Replacing residues in a minibinder against a bacterial hydrogenase maturation factor

The target is a Ni,Fe-hydrogenase maturation factor from bacteria, a protein that helps produce working nickel-iron hydrogenases; the chain used here may be one domain of it. The binder is a minibinder of 84 residues. Every structure and every change in binding described below was computed, and none was checked by measurement.

Target sequence: MKSLMATIIIGIGNPVLTDDSVGIKVARALAQRLPAQKDTVIRELSAGGLRLMEALEGFEHAIIIDAIVTEGGEAGSVYRLTPSDLAKTRNTCSAHDASLVDALELGKSLGLMLPHEIGIWAIEAGDVRTFSEELTGPVQAAVPRVVEAVIRRLNESAGLAA

Starting binder sequence: GKRPRVRFLARGFPAEEVKRLLERLAERFRRRGDRRAARLAPFLDEAIAEYDDSDDDDDEDRERRAEAFEQALELIQDFREEDQ

Backbone model:
């Protein structure tokens, strides 16, 4: 019997800081679109570093969805990154001494089972400081595009037709 | 190549998060149900104790925690090598 691929999808963010909630909103939309499956888990997380690494343990594949702020970036743009590409997007103080790459290395050294493939869907934020549960217009428009792209990737990984 | 010096990596994370990770590992070893794994857990508990009442910003506390983490890692790695 063929082993099932276990995938975790983590939407990262702060639900009350405008565009910093985009990862959470994508995760919620995915949860409504995907039937409950034992090989795909969808989670929301408002932390990075070691806590994010711990959430990945036990899964073969991971998809992380998060806001990003880049110099000159256009709000609503979507980037596909790896852990080594990941730039801090929400809270530079909490990650100054560590990154997801370092957390993964630490976990591997301790013998934790971590995904061999981690993909990051980073969405350019326009506003991450205003207290609001609503996304800015350009970021809101990106949500359905990311949702569809993630579903397509999951179907391709599972060998299922979209 | 050689494994990186993990004590420096652990310094880059909040002490409470490292402590929590070590506690989870100690509990995991208790649950294995074999004598070698059960004997490892008390030594991990000693390393974990160095994280109690520690100040993340104090250099002496940081060094003490780093030494404790390095000892815990060495025990885990020795256990895994012998388990092979």
């Amino acid at each position: 019997m063929k082993s099932l691929m276990a995938t975790i999808i983590i939407g990262i963010g702060n639900p009350v800081l405008t565009d910093d909630s985009v990862g959470i909103k994508v995760a919620r939309a995915l949860a409504q679109r995907l039937p409950a499956q034992k090989d795909t888990v969808i989670r929301e997380l408002s932390a990075g570093g070691l806590r994010l690494m711990e959430a990945l343990e036990g899964f073969e594949h991971a998809i992380i969805i998060d806001a990003i702020v880049t110099e000159g970036g256009e709000a609503g743009s979507v980037y596909r990154l790896t852990p080594s590409d990941l730039a801090k997007t929400r809270n530079t103080c909490s990650a100054h001494d560590a990154s997801l790459v370092d957390a993964l290395e630490l976990g591997k050294s301790l013998g934790l089972m971590l995904p061999h493939e981690i993909g990051i869907w980073a969405i350019e934020a326009g506003d991450v400081r205003t207290f609001s549960e609503e996304l800015t217009g350009p970021v809101q428009a990106a949500v359905p595009r990311v949702v569809e792209a993630v579903i397509r990737r999951l179907n391709e990984s599972a060998g299922l037709a979209a | 190549g050689k494994r990186p010096r993990v004590r420096f990596l652990a310094r880059g994370f909040p002490a409470e998060e490292v402590k929590r990770l070590l506690e989870r590992l100690a509990e995991r070893f208790r649950r294995r149900g074999d004598r070698r794994a059960a004997r490892l857990a008390p030594f991990l508990d000693e390393a974990i104790a160095e994280y109690d009442d520690s100040d993340d910003d104090d250099d002496e506390d940081r060094e003490r925690r780093a030494e404790a983490f390095e000892q815990a890692l060495e025990l885990i790695q020795d256990f895994r090598e012998e388990d092979q």

The site on the target is built mainly from two helices. One supplies L50, R51, M53, E54 and E57, and the other supplies S99, D102, A103, E105, L106, S109 and L110. Loop residues G49, G111 and L112 lie at the edges. The surface is therefore a greasy strip, with L50, L106 and L110 prominent, bordered by charged groups. In the starting model, the binder met it with helices 1, 2 and 4 and a loop. L9, F13, L21, L25, F69, L73 and I76 supplied nonpolar contacts, while R20, R24 and R28 faced the acidic residues E54 and E57. Each variant below was built on the best design so far and compared with it.

The first variant combined R5H + E17D + D61G. On the binder, R5 (loop) and D61 (helix 4) had no steady contact with the target, and E17 (helix 2) only grazed target L50. For this variant, we'd expect binding to be stronger than the starting design's, and it became the best design so far. In the model, D17 lay against L50 and R51 and formed a salt bridge with R51. Pairing an acid with the target's arginine probably helped, though the three replacements were not separated.

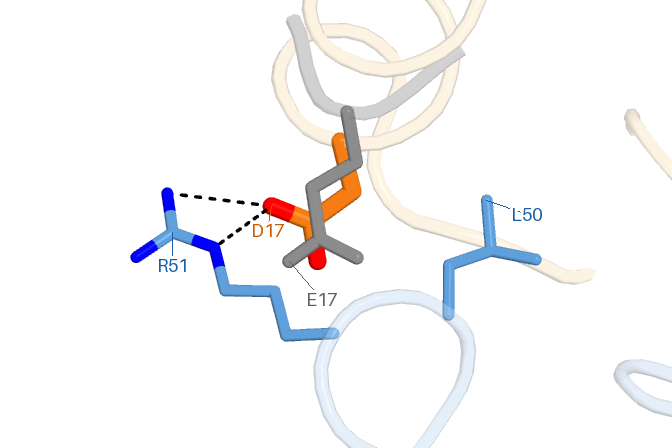
Close-up of E17D, with the old side chain in gray, the new one in orange and target residues L50 and R51 in blue. Here and below, any dashes link polar atoms that lie close in one sampled model; some don't hold up in repeat predictions, and the text doesn't count them.

The next variant was A10R + F69Y. Binder A10, in helix 1, made a slight contact with target L106, and F69, in helix 4, packed against L106 and L110. Against the best design so far, A10R + F69Y is predicted to leave the binder a much poorer one, so it was not kept. The model gave no reliable placement for the new side chains. Both replacements brought polar groups to a greasy patch, which may be the reason, but their effects cannot be divided.

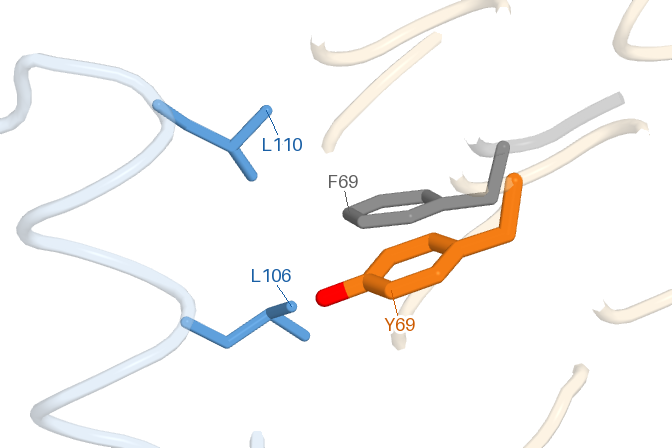
Close-up of F69Y, laid onto the earlier design's pose, with target residues L106 and L110.

F13R + R20M + R80E came next. Binder F13, in the loop after helix 1, was packed among target G49, L50, S99, D102, A103 and L106. R20 formed a salt bridge with E54 while lying near the like-charged R51, and R80, in helix 4, rested on G111. Summary for F13R + R20M + R80E: a large predicted setback, and the best design so far stood. No dependable pose emerged. A likely contribution is the loss of a large aromatic side chain from a mostly nonpolar pocket, although R20M also removed a charge that had paired with E54.

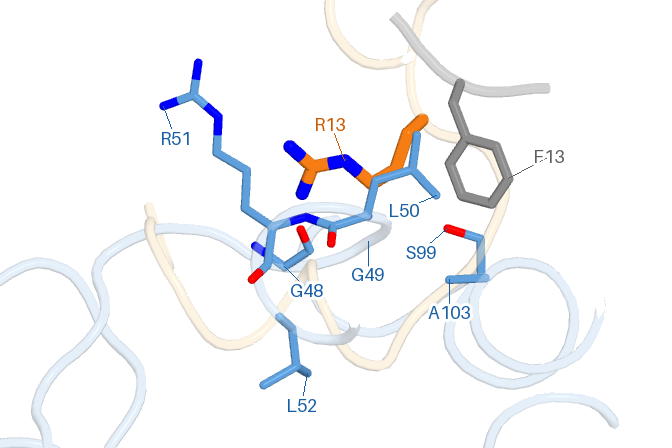
Close-up of F13R, laid onto the earlier design's pose, with target residues G48, G49, L50, R51, L52, S99 and A103.

In the L25Y + L73F variant, both replacements exchanged a leucine for an aromatic residue. Binder L25, in helix 2, packed on target L110, and L73, in helix 4, packed on S109 and L110. Variant L25Y + L73F behaved in the model as a compromised binder, plainly though not drastically, and was set aside. Y25 reached L110 and L112 and hydrogen-bonded to the backbone of L110, but F73 kept only S109. The lost contact between residue 73 and L110 may have outweighed what Y25 gained.

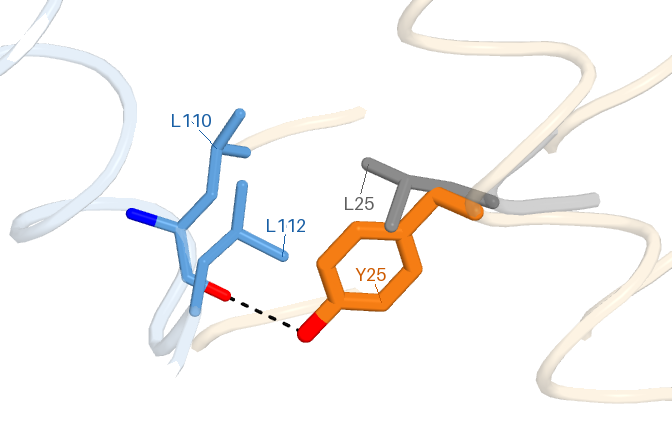
Close-up of L25Y, with target residues L110 and L112.

The L25A + R28E + R80M variant changed three positions along the same edge. Binder L25 packed on target L110, R28 (helix 2) held a salt bridge with E57, and R80 lay on G111. Mutant L25A + R28E + R80M; the predicted target binding diminished sharply, and the best design so far was retained. The new contacts could not be read with any assurance. R28E would set an acid against the acidic E57, a plausible source of repulsion, while L25A also shortened a nonpolar side chain.

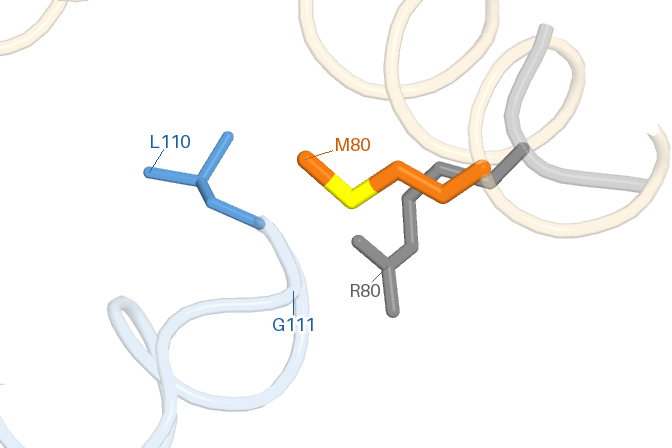
Close-up of R80M, laid onto the earlier design's pose, with target residues L110 and G111.

F13H + V18F + R28Y followed. Binder F13 filled the pocket described above, V18 (helix 2) packed on target L50, and R28 was paired with E57. The likely effect of F13H + V18F + R28Y is that binding gets much weaker, so the variant was dropped. Its interface was not modelled with confidence. Histidine is smaller and more polar than phenylalanine, and tyrosine cannot replace arginine's positive charge; either change could have contributed.

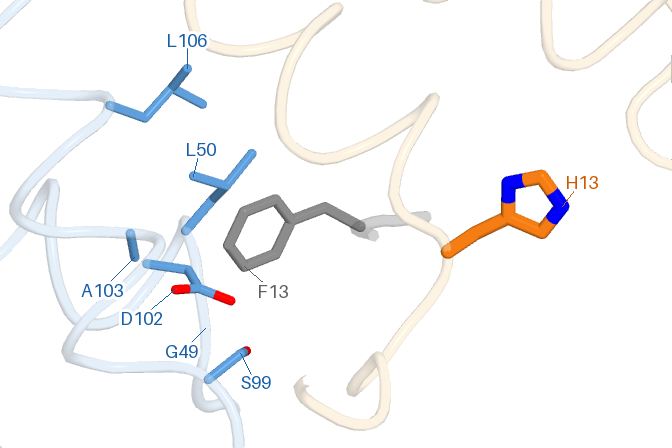
Close-up of F13H, laid onto the earlier design's pose, with target residues G49, L50, S99, D102, A103 and L106.

D17F + R24L replaced two charged residues of helix 2 with nonpolar ones. Binder D17 touched target L50 and R51 and was salt-bridged to R51, while R24 was salt-bridged to E54. For the D17F + R24L variant, we'd expect binding to be far weaker than that of the best design so far, which remained in place. No trustworthy pose was obtained. Both replacements removed a charge that had faced its opposite on the target, the simplest available explanation.

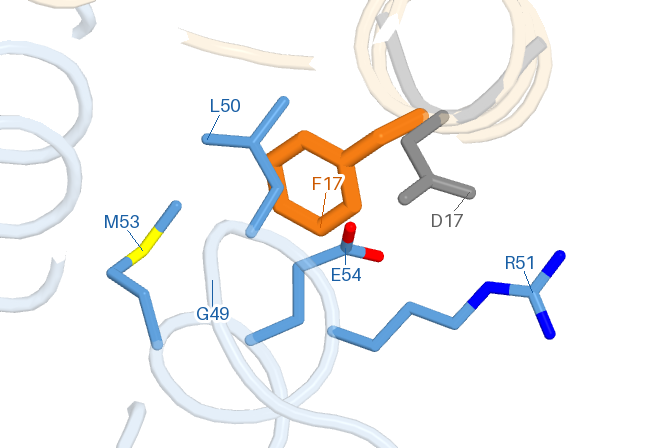
Close-up of D17F, laid onto the earlier design's pose, with target residues G49, L50, R51, M53 and E54.

The G12L + L21F + R80V variant enlarged two side chains and removed a charge. Binder G12, in helix 1, had no steady contact; L21, in helix 2, packed on target E54 and L110; and R80 lay on G111. Against the best design so far, G12L + L21F + R80V is predicted to leave the binder a better one, and it took over as the best design so far. L12 now packed on S99 and D102, F21 spread over L50, M53, E54, L110 and L112, and V80 touched L110 and G111. Some contacts made by F13, D17 and L25 were lost, but wider nonpolar coverage probably paid for them. The share due to each replacement is unknown.

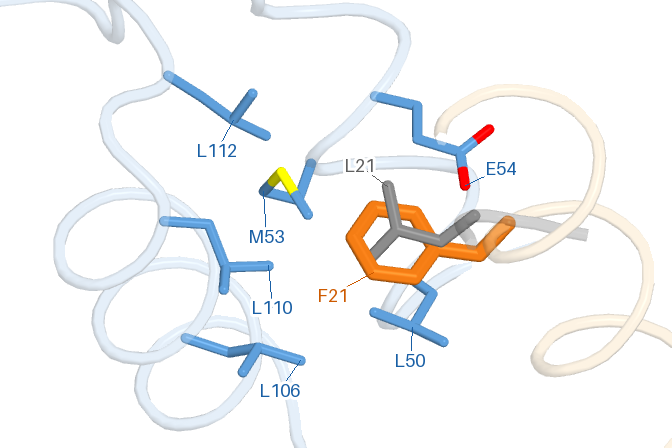
Close-up of L21F, with target residues L50, M53, E54, L106, L110 and L112.

L12E + L25H + Q77S was tried on this new design. Binder L12 packed on target S99 and D102, L25 now made only a slight contact with L110, and Q77, in helix 4, packed on and hydrogen-bonded to S109. Summary for L12E + L25H + Q77S: a large setback, as predicted, and the variant was not carried forward. The model left the new contacts unresolved. Placing a glutamate near the acidic D102 is an evident risk, but Q77S also shortened a side chain that had been hydrogen-bonding.

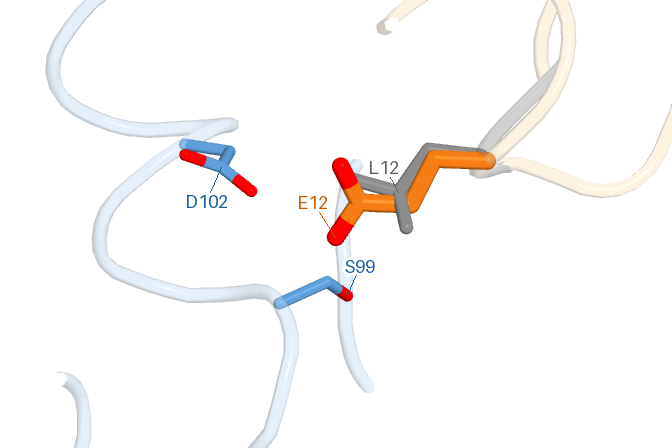
Close-up of L12E, with target residues S99 and D102.

The F13V + V18I + Q77S variant kept two nonpolar positions nonpolar. Binder F13 packed on target G49, L50, S99, D102 and A103, V18 touched L50 lightly, and Q77 was bonded to S109. Variant F13V + V18I + Q77S behaved in the prediction as a severely compromised binder, leaving the best design so far as it was. Its pose was too uncertain to interpret. Valine is nonpolar but much smaller than phenylalanine, so it would probably leave the F13 pocket underfilled.

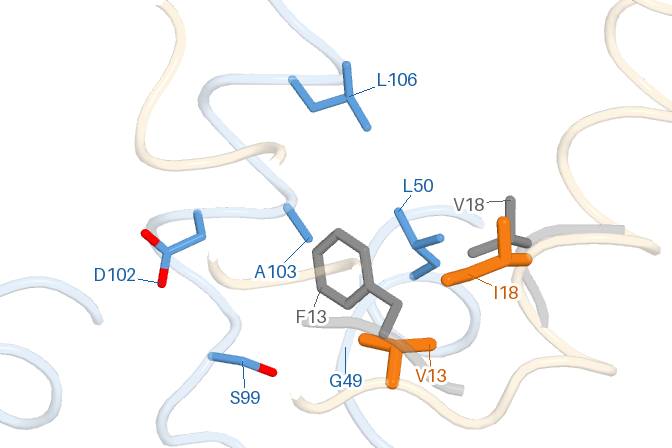
Close-up of F13V and V18I, with target residues G49, L50, S99, D102, A103 and L106.

V18A + F21W + F69Q came next. Binder V18 lightly touched target L50; F21 covered L50, M53, E54, L110 and L112; and F69 made a slight contact with L106. Mutant V18A + F21W + F69Q; the predicted target binding diminished greatly, and the variant was discarded. No secure set of contacts was available. Tryptophan is bulkier than phenylalanine and might not fit the space F21 occupied, but the other two replacements could be equally responsible.

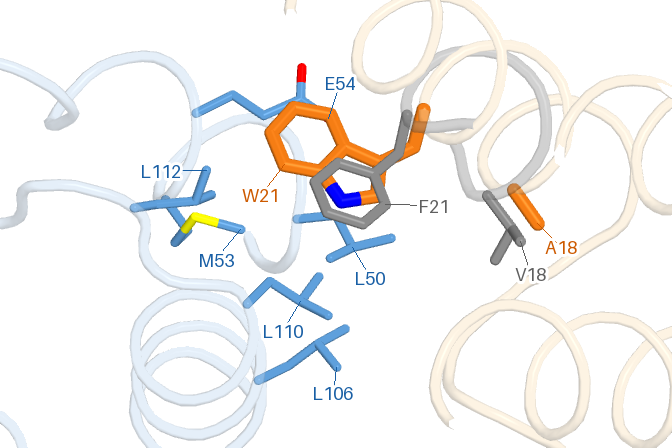
Close-up of F21W and V18A, laid onto the earlier design's pose, with target residues L50, M53, E54, L106, L110 and L112.

D17L + R20Q + R28P altered three charged positions in helix 2. Binder D17 packed on target R51, R20 lay near that same arginine, and R28 was salt-bridged to E57. The likely effect of D17L + R20Q + R28P is that binding gets much weaker; the best design so far did not change. The model offered no firm pose. Proline disrupts the regular hydrogen bonding of a helix, so R28P may have disturbed helix 2, in addition to the three lost charges.

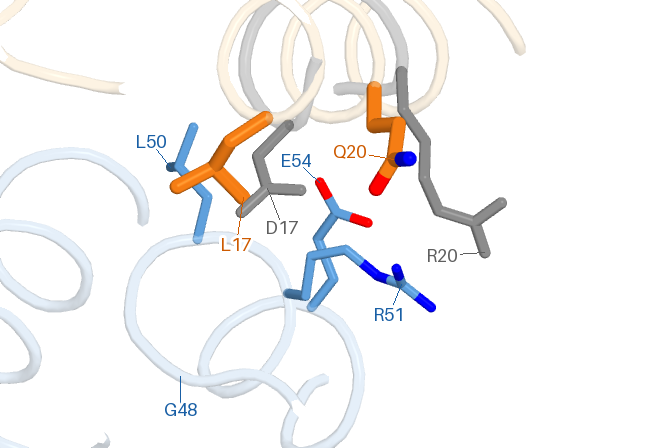
Close-up of D17L and R20Q, laid onto the earlier design's pose, with target residues G48, L50, R51 and E54.

In L25Q + L75A, binder L25 had only a slight contact with target L110, and L75, in helix 4, had no steady contact. For the L25Q + L75A variant, we'd expect binding to be stronger than that of the best design so far, and it became the new one. Q25 merely brushed L112, and A75 still touched nothing steadily. Elsewhere, R28 exchanged its salt bridge with E57 for a hydrogen bond to the backbone of L110, Q77 gained contact with L110, and P4 lost E105. These mixed shifts do not clearly explain the gain.

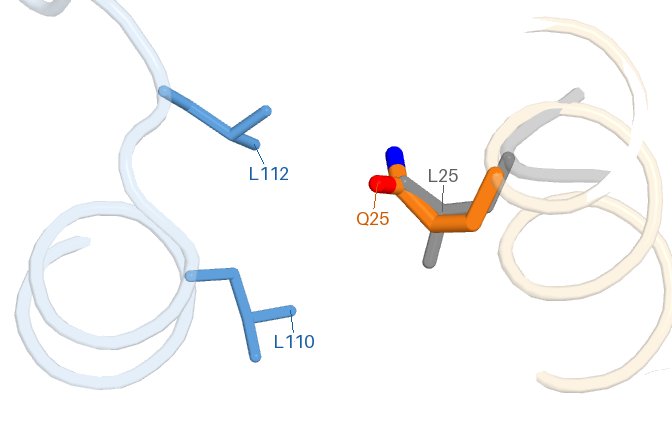
Close-up of L25Q, with target residues L110 and L112.

K2L + D17P + R20K followed. Binder K2, in the leading loop, had no steady contact; D17 packed on target R51; and R20 was salt-bridged to E54 while close to R51. Against the best design so far, K2L + D17P + R20K is predicted to leave the binder a far poorer one, and it was rejected. Its contacts could not be assigned. R20K preserved the positive charge, whereas D17P removed a negative one and put a proline into a helix, so D17P is the likelier culprit, though this was not isolated.

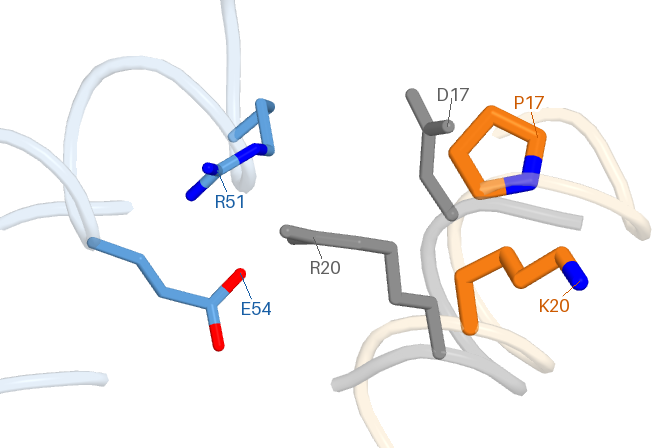
Close-up of D17P and R20K, with target residues R51 and E54.

The F29Y + A72G variant changed binder F29, in helix 2, and A72, in helix 4. Neither had a steady contact with the target. Summary for F29Y + A72G: a setback, plain but not large, by prediction, so the best design so far was kept. Y29 just reached target L110, G72 made no contact, and R28 gave up its hydrogen bond to the backbone of L110 for a salt bridge with E57. Glycine makes helices more flexible, which may have mattered more than these small changes.

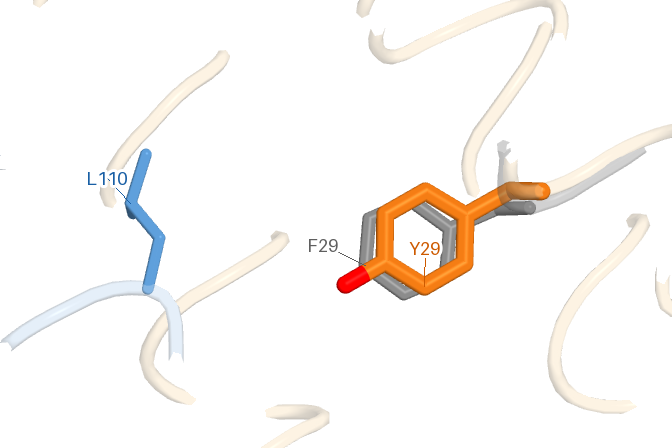
Close-up of F29Y, with target residue L110.

F29Y + D53G paired the same tyrosine with a different glycine, at binder D53 in helix 3. Again, neither original residue had a steady contact with the target. Variant F29Y + D53G behaved in the model as a binder roughly equivalent to the best design so far, which was retained. Y29 again grazed target L110, and R28 made the same switch to E57. Since those contact changes also appeared with A72G, they do not account for the difference between the two variants; A72G comes under suspicion, without proof.

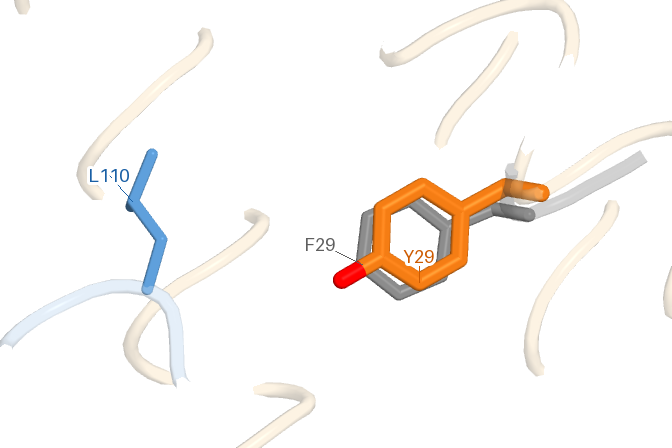
Close-up of F29Y, with target residue L110, in the variant that also carried D53G.

L9N + R28Q replaced binder L9, in helix 1, which packed on target D102 and L106, and R28, which hydrogen-bonded to the backbone of L110 and packed on L112. Mutant L9N + R28Q; the predicted target binding diminished greatly, and the best design so far remained. N9 had no steady contact, and Q28 only skimmed E57. F8 picked up E105 and L106, and D17 picked up L50, but F13 lost G49 and Q77 lost S109. Losing a nonpolar anchor at position 9 probably hurt, as may the loss of charge at 28.

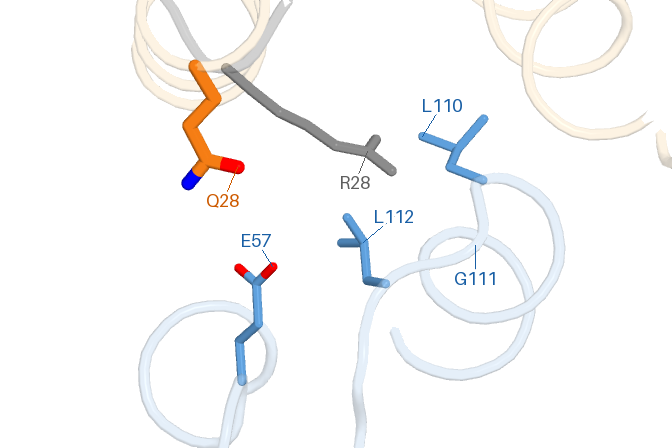
Close-up of R28Q, with target residues E57, L110, G111 and L112.

L12G + Q25K + Q77M was the last variant. Binder L12 packed on target S99 and D102, Q25 barely met L112, and Q77 packed on S109 and L110 while hydrogen-bonding to S109. The likely effect of L12G + Q25K + Q77M is that binding gets much weaker, and it was not adopted. No clear pose was found. L12G removed a whole side chain from the interface, and methionine cannot replace glutamine's side-chain hydrogen bonding; either could be to blame.

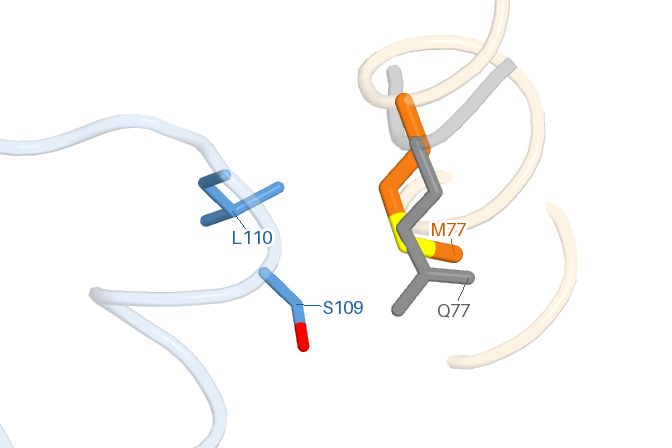
Close-up of Q77M, with target residues S109 and L110.

The overall best was therefore the L25Q + L75A variant, which also carried R5H, E17D, D61G, G12L, L21F and R80V. It is predicted to bind far better than the starting design.

Final binder sequence: GKRPHVRFLARLFPAEDVKRFLERQAERFRRRGDRRAARLAPFLDEAIAEYDDSDDDDDEGRERRAEAFEQALEAIQDFVEEDQ

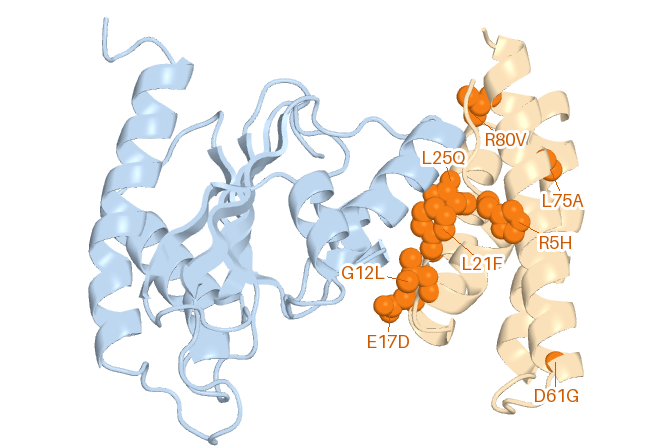
The whole final complex, with the target in pale blue, the binder in pale orange and the side chains that differ from the start as orange spheres.

The predictions favor a binder that covers this target's greasy strip with well-sized nonpolar side chains and meets its charges with opposite ones. L9, L12, F13, F21, L73 and I76 carry most of the nonpolar contact in the final model. Position 13 appears to want phenylalanine: arginine, histidine and valine all appeared in much weaker variants, always with other replacements. Position 21 accepted phenylalanine in an improved variant, while tryptophan appeared in a poor one. Leucine is favored at 12 over glutamate or glycine, and at 9 over asparagine, with the same caution about companions.

Along helix 2, an acid at 17 suits target R51, and arginines at 20 and 24 suit E54. Arginine at 28 can serve either E57 or the backbone of L110, and none of its replacements was favored. At 77, glutamine can both bond to S109 and pack beside it; serine and methionine fared poorly in company. Position 25 contributes little contact in the final model and accepted glutamine, while position 80 accepted valine. What the predictions advise against is placing polar or undersized side chains in the nonpolar pockets, setting acids beside D102 or E57, and putting proline within helix 2. Most of these replacements were tested in groups, so each lesson is a guide to be tested singly, not a settled rule.